The starting design was a nanobody (VHH) that sat across a helix and a strand of its target, a thioesterase from Cytophagales, possibly a single domain of that protein. Nothing here was measured: the structures and every effect on binding came from computation.

Target sequence: MTDMVETYRGTVYPWHCDFNGHMNVMYYAGKFDEATWHFLSQKGITRVYLSEHNRGMVAAEQNMKYYKEVFAGDLVFVRTELLELKPKAIIFRHLMFNAETNELVAEGRMVGIHLDMKSRKAVPFPDSLLAQLTQP

Starting nanobody: QVQLVESGGGLVRPGGSLRLSCAASGSISDFFLMGWYRQAPGKQRELVARITSDGTTNYADSVKGRFTISRDNAKNAVYLQMNSLKPEDTAVYYCNAFRVVETLEEYWGQGTQVTVSS

Backbone model:
């Protein structure tokens, strides 16, 4: 777990929460989605790369675990690590923490597929991108 | 499956040169990334140089301009030319390689000692 990077930092707002003030599960997923794009961009799968090569990244699988409630006004951050790299897919894990207590509050295991946007089929990552994805 | 074996290490005076070789027991054509790491006593292993299948290179700041990595797919080998050696370069040097067949595979050699000393 030495290769985790911070991919999101933010505030839990009241509109993220139910009437008891704790965050709804859809907003855990929303913050993880923001973290996903920051992670992919940091690893070389940037908007520019996707646009220039007519590629996309789509979610094939998302597995969530929720450990602790967070409330309106809480601060959270996400750290992300690569789990597996396949020819056409990347598997990674988000860990969400309360920024003030450092408690783990949720995690998500994500499977992203590298897609050719014209054919709508999974295609291999180019070697140069694979090298960036395996950087420490 | 594939074995990586380093050679070319030894004792050299400051300012000297060495050429490390990493021989693979099989084809390296499907390795998208190969490189050299080093570990000094009591230190963590650190990247020295990497080379992609298309020849793109990357170097640690501490060795830029002094070390050159190269790759010869026909000989199934990767080389590290080390010039202007300093005592700080003293370490065990490891060859490393990555490929993706079904999933990411990482290979390491056993290491070769480089000692830069008066």
């Amino acid at each position: 777990m030495t290769d985790m990077v911070e991919t999101y930092r933010g505030t839990v707002y009241p509109w993220h929460c139910d009437f008891n003030g704790h965050m709804n599960v859809m907003y855990y997923a929303g913050k993880f989605d923001e973290a996903t794009w920051h992670f992919l961009s940091q690893k070389g799968i940037t908007r520019v790369y996707l646009s220039e090569h007519n590629r996309g990244m789509v979610a094939a699988e998302q597995n969530m675990k929720y450990y602790k409630e967070v409330f309106a006004g809480d601060l959270v951050f996400v750290r992300t690590e690569l789990l597996e790299l396949k020819p056409k897919a990347i598997i990674f894990r988000h860990l969400m923490f309360n920024a003030e207590t450092n408690e783990l509050v949720a995690e998500g295991r994500m499977v992203g597929i590298h897609l050719d946007m014209k054919s709508r089929k999974a295609v291999p990552f180019p070697d140069s991108l694979l090298a960036q994805l395996t950087q420490p | 499956q594939v074995q990586l074996v380093e050679s070319g290490g030894g004792l050299v005076r400051p300012g000297g040169s060495l050429r490390l070789s990493c021989a693979a027991s099989g084809s390296i054509s499907d390795f998208f990334l190969m490189g050299w790491y080093r570990q000094a006593p009591g230190k963590q292993r650190e990247l020295v140089a990497r080379i992609t299948s298309d020849g793109t290179t990357n170097y640690a700041d501490s060795v830029k301009g002094r070390f050159t990595i190269s790759r010869d797919n026909a000989k199934n080998a990767v080389y590290l030319q080390m010039n202007s050696l300093k005592p700080e370069d003293t370490a065990v040097y490891y060859c490393n390689a990555f490929r993706v067949v079904e999933t990411l595979e990482e290979y390491w050699g056993q290491g070769t000692q480089v000692t830069v000393s008066s």

Residues are numbered sequentially along each chain, not by an antibody scheme. The binder's CDR1 lay on the target helix, with F32 against D127, L130, A131 and T134, and L33 against A131. In CDR2, S53 hydrogen-bonded to the target's D127. CDR3 followed the strand: the binder's V100 rested on the target's K86, P87 and L130, while its T103 and L104 hydrogen-bonded to the backbone of target L85. Each step changed the incumbent, the best design so far, and was compared with it.

The first step made two CDR3 substitutions, E102->Y and L104->F. E102 had grazed the target's K86 and P87, while L104 had paired backbones with L85 and packed against L85 and T134. The variant showed a large loss in predicted affinity. It had no reliable placement on the target. A rigid ring at 104 may have disturbed the backbone pairing, though removing the acid near K86 could also have mattered.

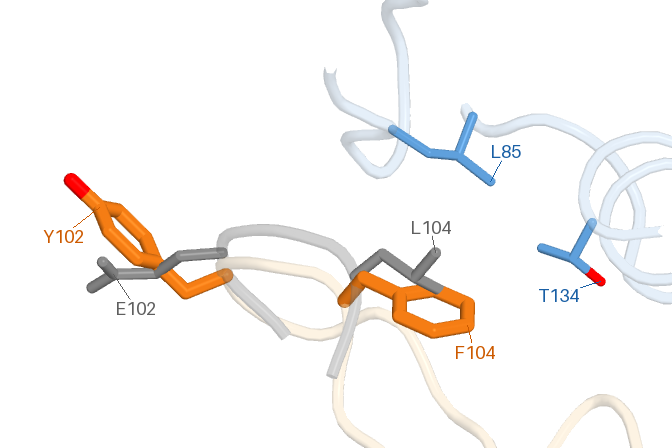
L104->F and E102->Y with target L85 and T134, showing old side chains in gray, new ones in orange and target residues in blue. In every panel, a dashed line is a polar contact in that particular model; the description keeps to bonds found in a majority of the models.

Next came R50->F and S53->G in CDR2. R50 had brushed the target's A131, T134 and Q135, and S53 had supplied the hydrogen bond to D127. The pair was predicted to be strongly unfavorable for binding. The binder's position became uncertain. Neither new side chain can donate a hydrogen bond, a plausible handicap on this polar stretch, but their effects could not be separated.

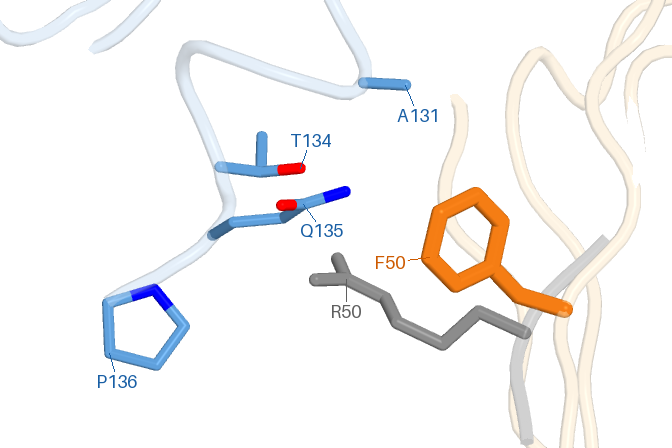
R50->F with target A131, T134, Q135 and P136.

The third step combined S53->N, at the serine bonded to target D127, with V100->G, at the valine lying on K86, P87 and L130. Following these substitutions, the target was expected to be bound far worse than by the incumbent. No dependable complex emerged. Glycine removes the nonpolar side chain and loosens the loop, and asparagine presents its donor farther out than serine, so either could have been responsible.

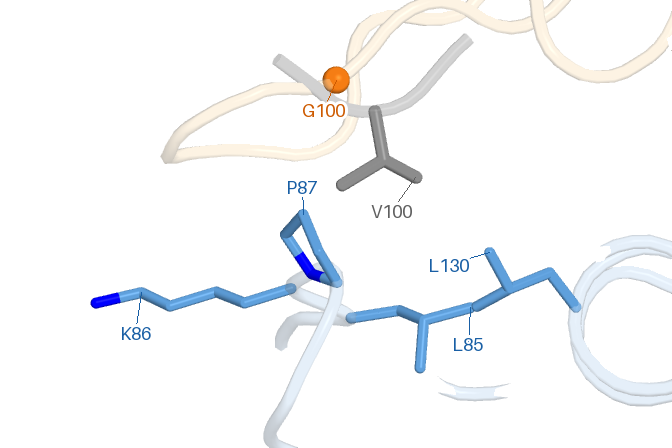
V100->G with target L85, K86, P87 and L130.

F32->S and T52->V were then tried together. F32 had covered the target helix from D127 to T134, whereas T52 had only skimmed A131. In the prediction, this mutant looked like a step backward. Its binding position was unresolved. Valine is about the size of threonine, so losing the broad phenyl ring seemed the likelier cause, although the step did not isolate it.

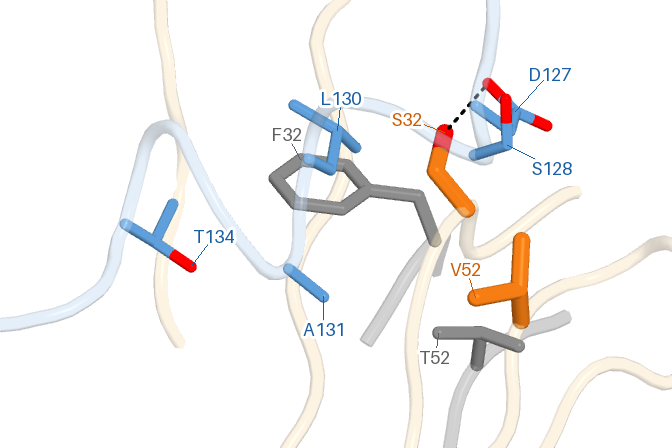
F32->S and T52->V with target D127, S128, L130, A131 and T134.

T52->R followed on its own, replacing the threonine that lightly touched target A131. By prediction, this binder should hold the target far less avidly than the incumbent. It could not be placed with confidence. So light a contact was little to lose, which suggested that the long, charged arginine was hard to accommodate beside the helix.

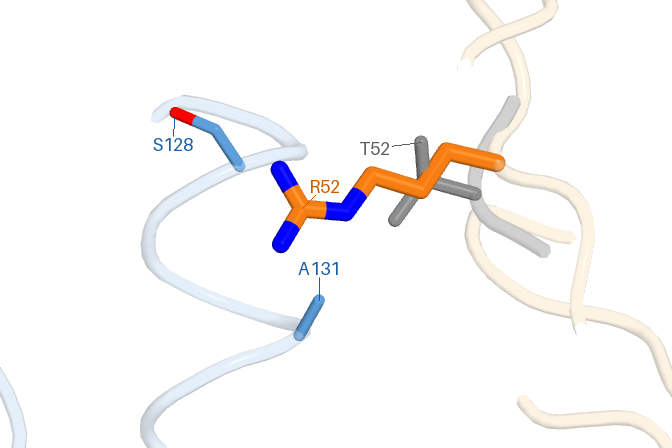
T52->R with target S128 and A131.

The sixth step was F98->L, at a CDR3 residue with no consistent target contact. Predicted affinity came out about level, and the incumbent stayed. L98 grazed the target's T134, and the binder's V100 added packing against L85. The aromatic ring appeared dispensable here, with leucine an adequate nonpolar stand-in.

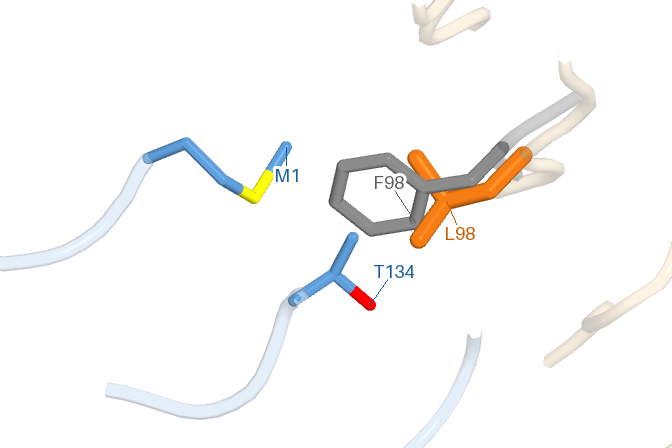
F98->L with target M1 and T134.

F32->V was next paired with T103->V. F32 had spanned the target's D127, L130, A131 and T134, and T103 had hydrogen-bonded to the backbone of L85. The computed effect on binding was strongly unfavorable. No convincing arrangement with the target was found. Valine cannot cover as much helix as phenylalanine, and it lacks threonine's hydroxyl, so both arms of the interface may have suffered.

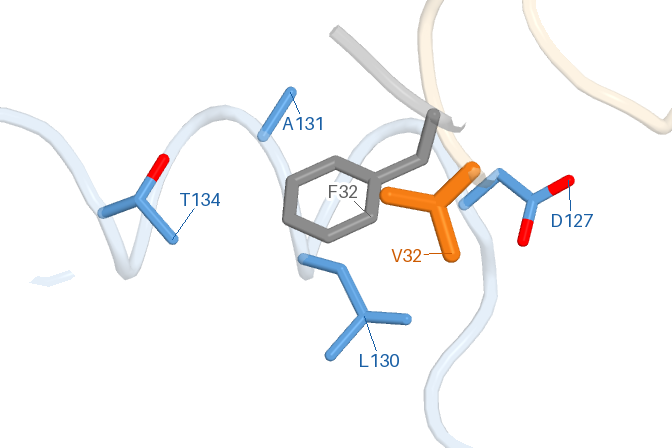
F32->V with target D127, L130, A131 and T134.

L33->V shortened the CDR1 side chain that rested on target A131. After this substitution, the target was predicted to be bound better, and the variant became the incumbent. V33 still packed on A131, and the binder's T52 now did too. The binder's R50 gained hydrogen bonds to the backbone of target A131 and T134. The smaller side chain probably let CDR2 settle closer to the helix, so that the benefit came through neighboring residues.

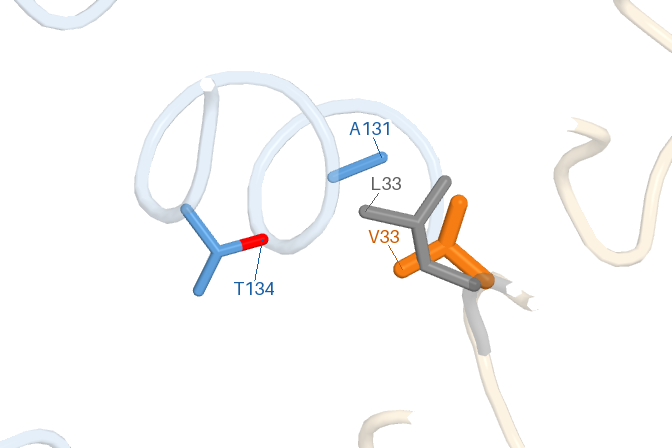
L33->V with target A131 and T134.

With V33 carried forward, the ninth step combined F32->S and T52->K. F32 still lay along the target helix, and T52 was now packed against A131. The modelled mutant looked like a big step backward. It had no trustworthy position on the target. Losing the ring and putting a long cation at 52 both echoed earlier losses, and either might have sufficed.

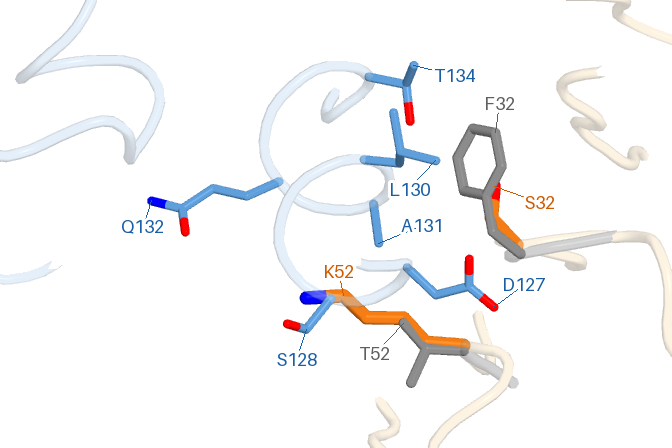
F32->S and T52->K, laid onto the earlier design's pose, with target D127, S128, L130, A131, Q132 and T134.

S53->T and F98->I came next. S53 was bonded to the target's D127, and in this incumbent F98 packed against T134. The resulting binder was expected to bind much less avidly. Its placement was unreliable. Threonine keeps the hydroxyl and isoleucine stays nonpolar, but both branch close to the backbone, which may have crowded one site or the other. No contacts were available to confirm that.

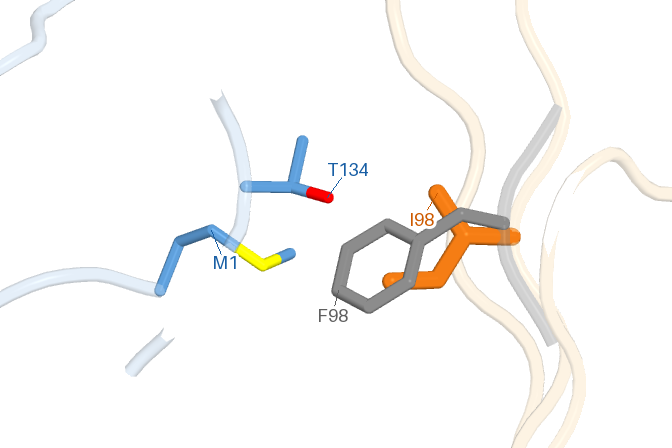
F98->I with target M1 and T134.

The eleventh step made V33->E and R50->W. V33 had packed on the target's A131. R50 had hydrogen-bonded to the backbone of A131 and T134 and to the T134 side chain, while leaning on P136. Predicted affinity fell steeply. The complex could not be modelled with confidence. Glutamate put a charge at a nonpolar contact, and tryptophan could hardly reproduce arginine's fan of hydrogen bonds, so each was a plausible cause.

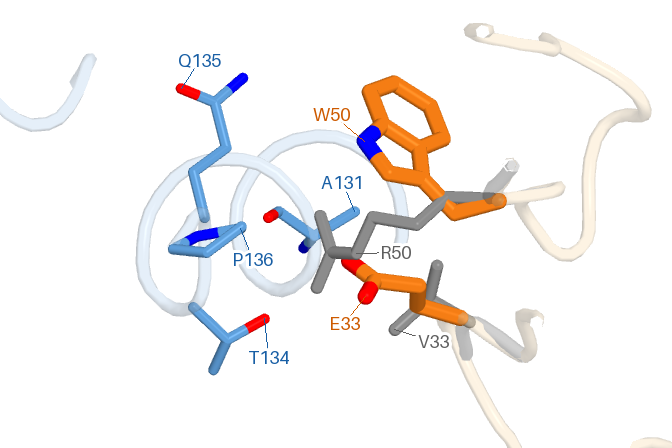
R50->W and V33->E, laid onto the earlier design's pose, with target A131, T134, Q135 and P136.

F98->L was then revisited alongside T103->R. F98 had packed against target T134, and T103 had by now shifted to hydrogen-bond with E84 and pack on E84 and K86. The combination was predicted to favor binding, and it became the incumbent with both substitutions kept. L98 held the T134 contact, and R103 lay against E84. The binder's V100 gained packing on target L85, and its L104 gained a backbone hydrogen bond to E84.

Arginine suits an acidic neighbor, although no salt bridge was seen. The earlier neutral result for F98->L hinted at a role for R103, but that result came before V33 and had already shown the extra V100 contact. The credit therefore stayed with the pair.

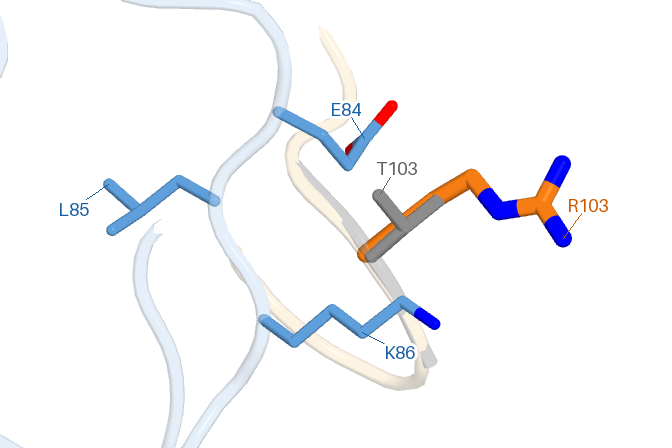
T103->R with target E84, L85 and K86.

T52->Y replaced a threonine that, in the new incumbent, only brushed the target's D127, S128 and A131. With this substitution, the target was expected to be bound far worse. The binder had no well-defined position. Since arginine alone had also fared badly here, limited room seemed a better explanation than charge.

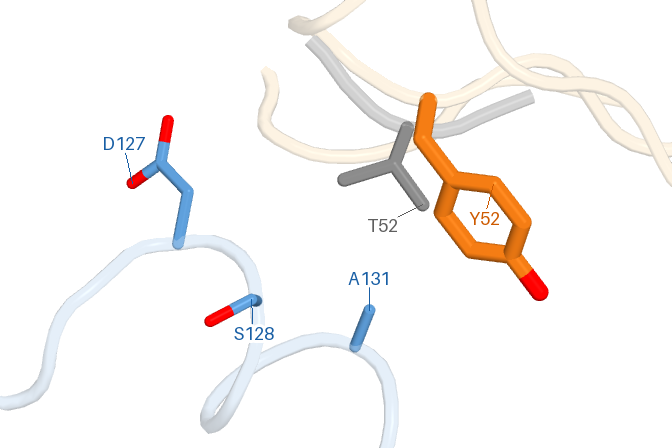
T52->Y with target D127, S128 and A131.

S53->Y exchanged the serine bonded to target D127 for a much larger hydroxyl-bearing residue. As modelled, the mutant was a major step backward. Y53 merely grazed D127, without the hydrogen bond. Farther away, the binder's V100 lost its packing on target L85, and L104 lost its backbone bond to E84. Tyrosine's hydroxyl probably sat too far out, and its bulk may have shifted the whole binder.

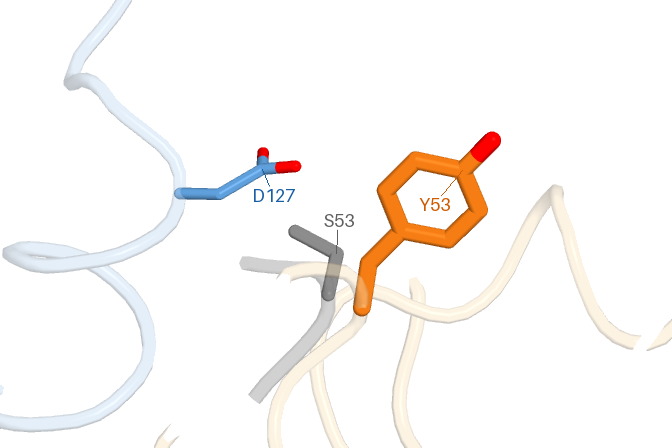
S53->Y with target D127.

F32->M put a flexible nonpolar chain in place of the ring covering target D127, L130, A131 and T134. This binder was predicted to bind far less avidly than the incumbent. M32 kept D127 and L130 but no longer reached A131 or T134. The binder's R50 picked up packing on target Q135 but lost its bond to the T134 backbone. The binder's S53 let go of D127, and its framework residue L47 came away from P136. Being hydrophobic was apparently not enough, and the flat ring probably helped hold the neighboring contacts in register.

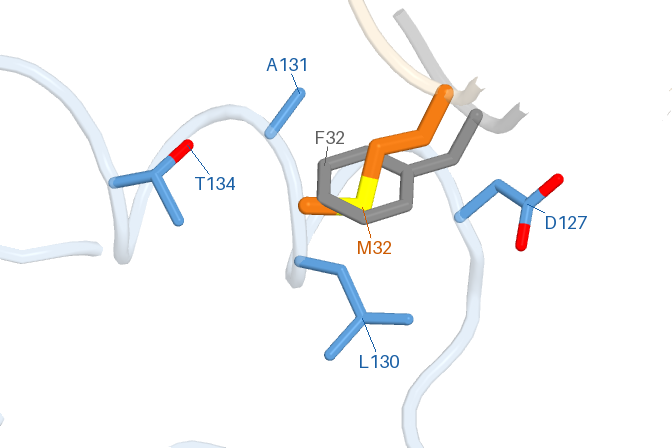
F32->M with target D127, L130, A131 and T134.

R50->H shortened the residue that hydrogen-bonded to the target's A131 and T134 and rested on P136. The outcome was a large loss of computed affinity. H50 made no lasting contact with the target. The binder's F32 also lost target T134, L47 lost P136, and L104 lost its backbone bond to E84. Histidine probably lacked the reach and the multiple donors needed to engage backbone carbonyls at the end of the helix, a reading that also fitted the phenylalanine and tryptophan variants.

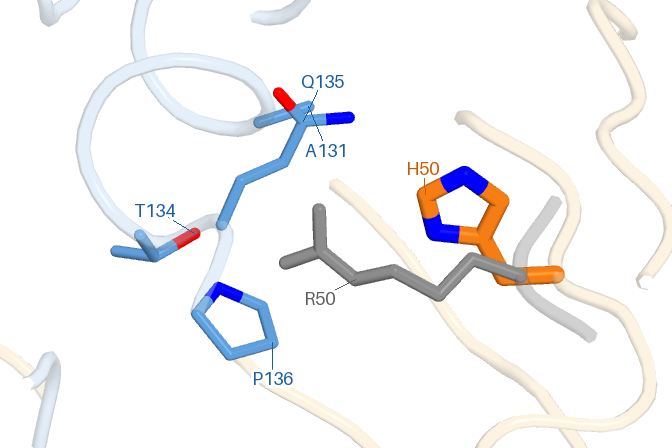
R50->H with target A131, T134, Q135 and P136.

The seventeenth step combined S53->Y with R103->K. S53 had bonded to the target's D127, and R103 had packed against E84. The pair was strongly unfavorable for predicted binding. K103 still lay on E84, but Y53 again only skimmed D127. The contacts from the binder's V100 to target L85 and from L104 to E84 disappeared as before, along with the bond from R50 to the T134 backbone. S53->Y alone had caused a large loss, so the step said little about lysine.

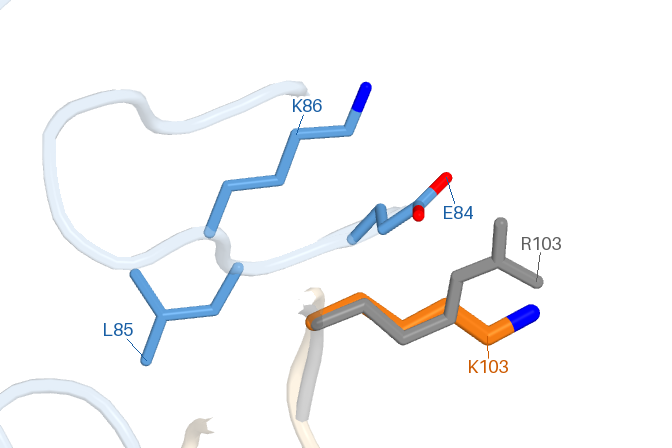
R103->K with target E84, L85 and K86.

The best design overall was the one from the twelfth step, carrying L33->V, F98->L and T103->R. It was predicted to bind far better than the starting nanobody, with moderate confidence in the modelled interface.

Final nanobody: QVQLVESGGGLVRPGGSLRLSCAASGSISDFFVMGWYRQAPGKQRELVARITSDGTTNYADSVKGRFTISRDNAKNAVYLQMNSLKPEDTAVYYCNALRVVERLEEYWGQGTQVTVSS

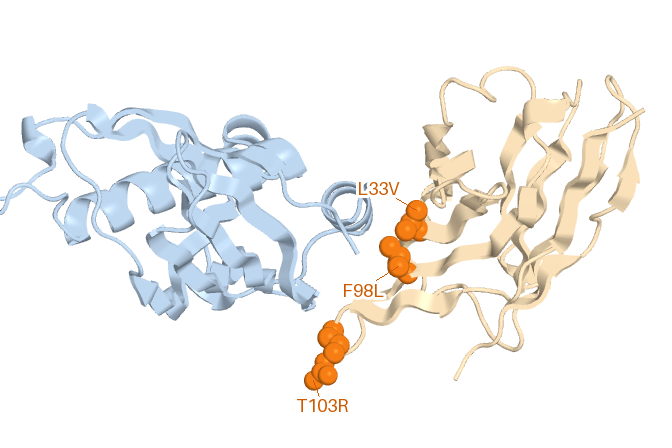
The whole final complex, with the target in pale blue, the binder in pale orange and the side chains that differ from the start as orange spheres.

Along the target helix, the predictions favored phenylalanine at binder position 32 to span D127 through T134, and a compact valine at 33 against A131. They favored arginine at 50 to reach the backbone of A131 and T134, and serine at 53 to bond with D127. Threonine remained the preferred residue at 52, and the binder's L47 added nonpolar contact with target P136.

Along the strand, the favored binder had V100 against the target's L85, K86, P87 and L130, and L104 pairing backbones with L85 while packing on M1, L85 and T134. Leucine at 98 against target T134 and arginine at 103 beside E84 were favored as a pair. The case for keeping V100 and L104 rested on their contacts, since neither was changed alone.

The clearest things to avoid in the binder, according to the predictions, were bulky residues at 52 or 53, loss of the ring at 32, and a side chain at 50 without arginine's reach. Glutamate at 33, isoleucine at 98, glycine at 100, tyrosine at 102, valine at 103 and phenylalanine at 104 appeared only in losing pairs, which left them suspect but individually untested.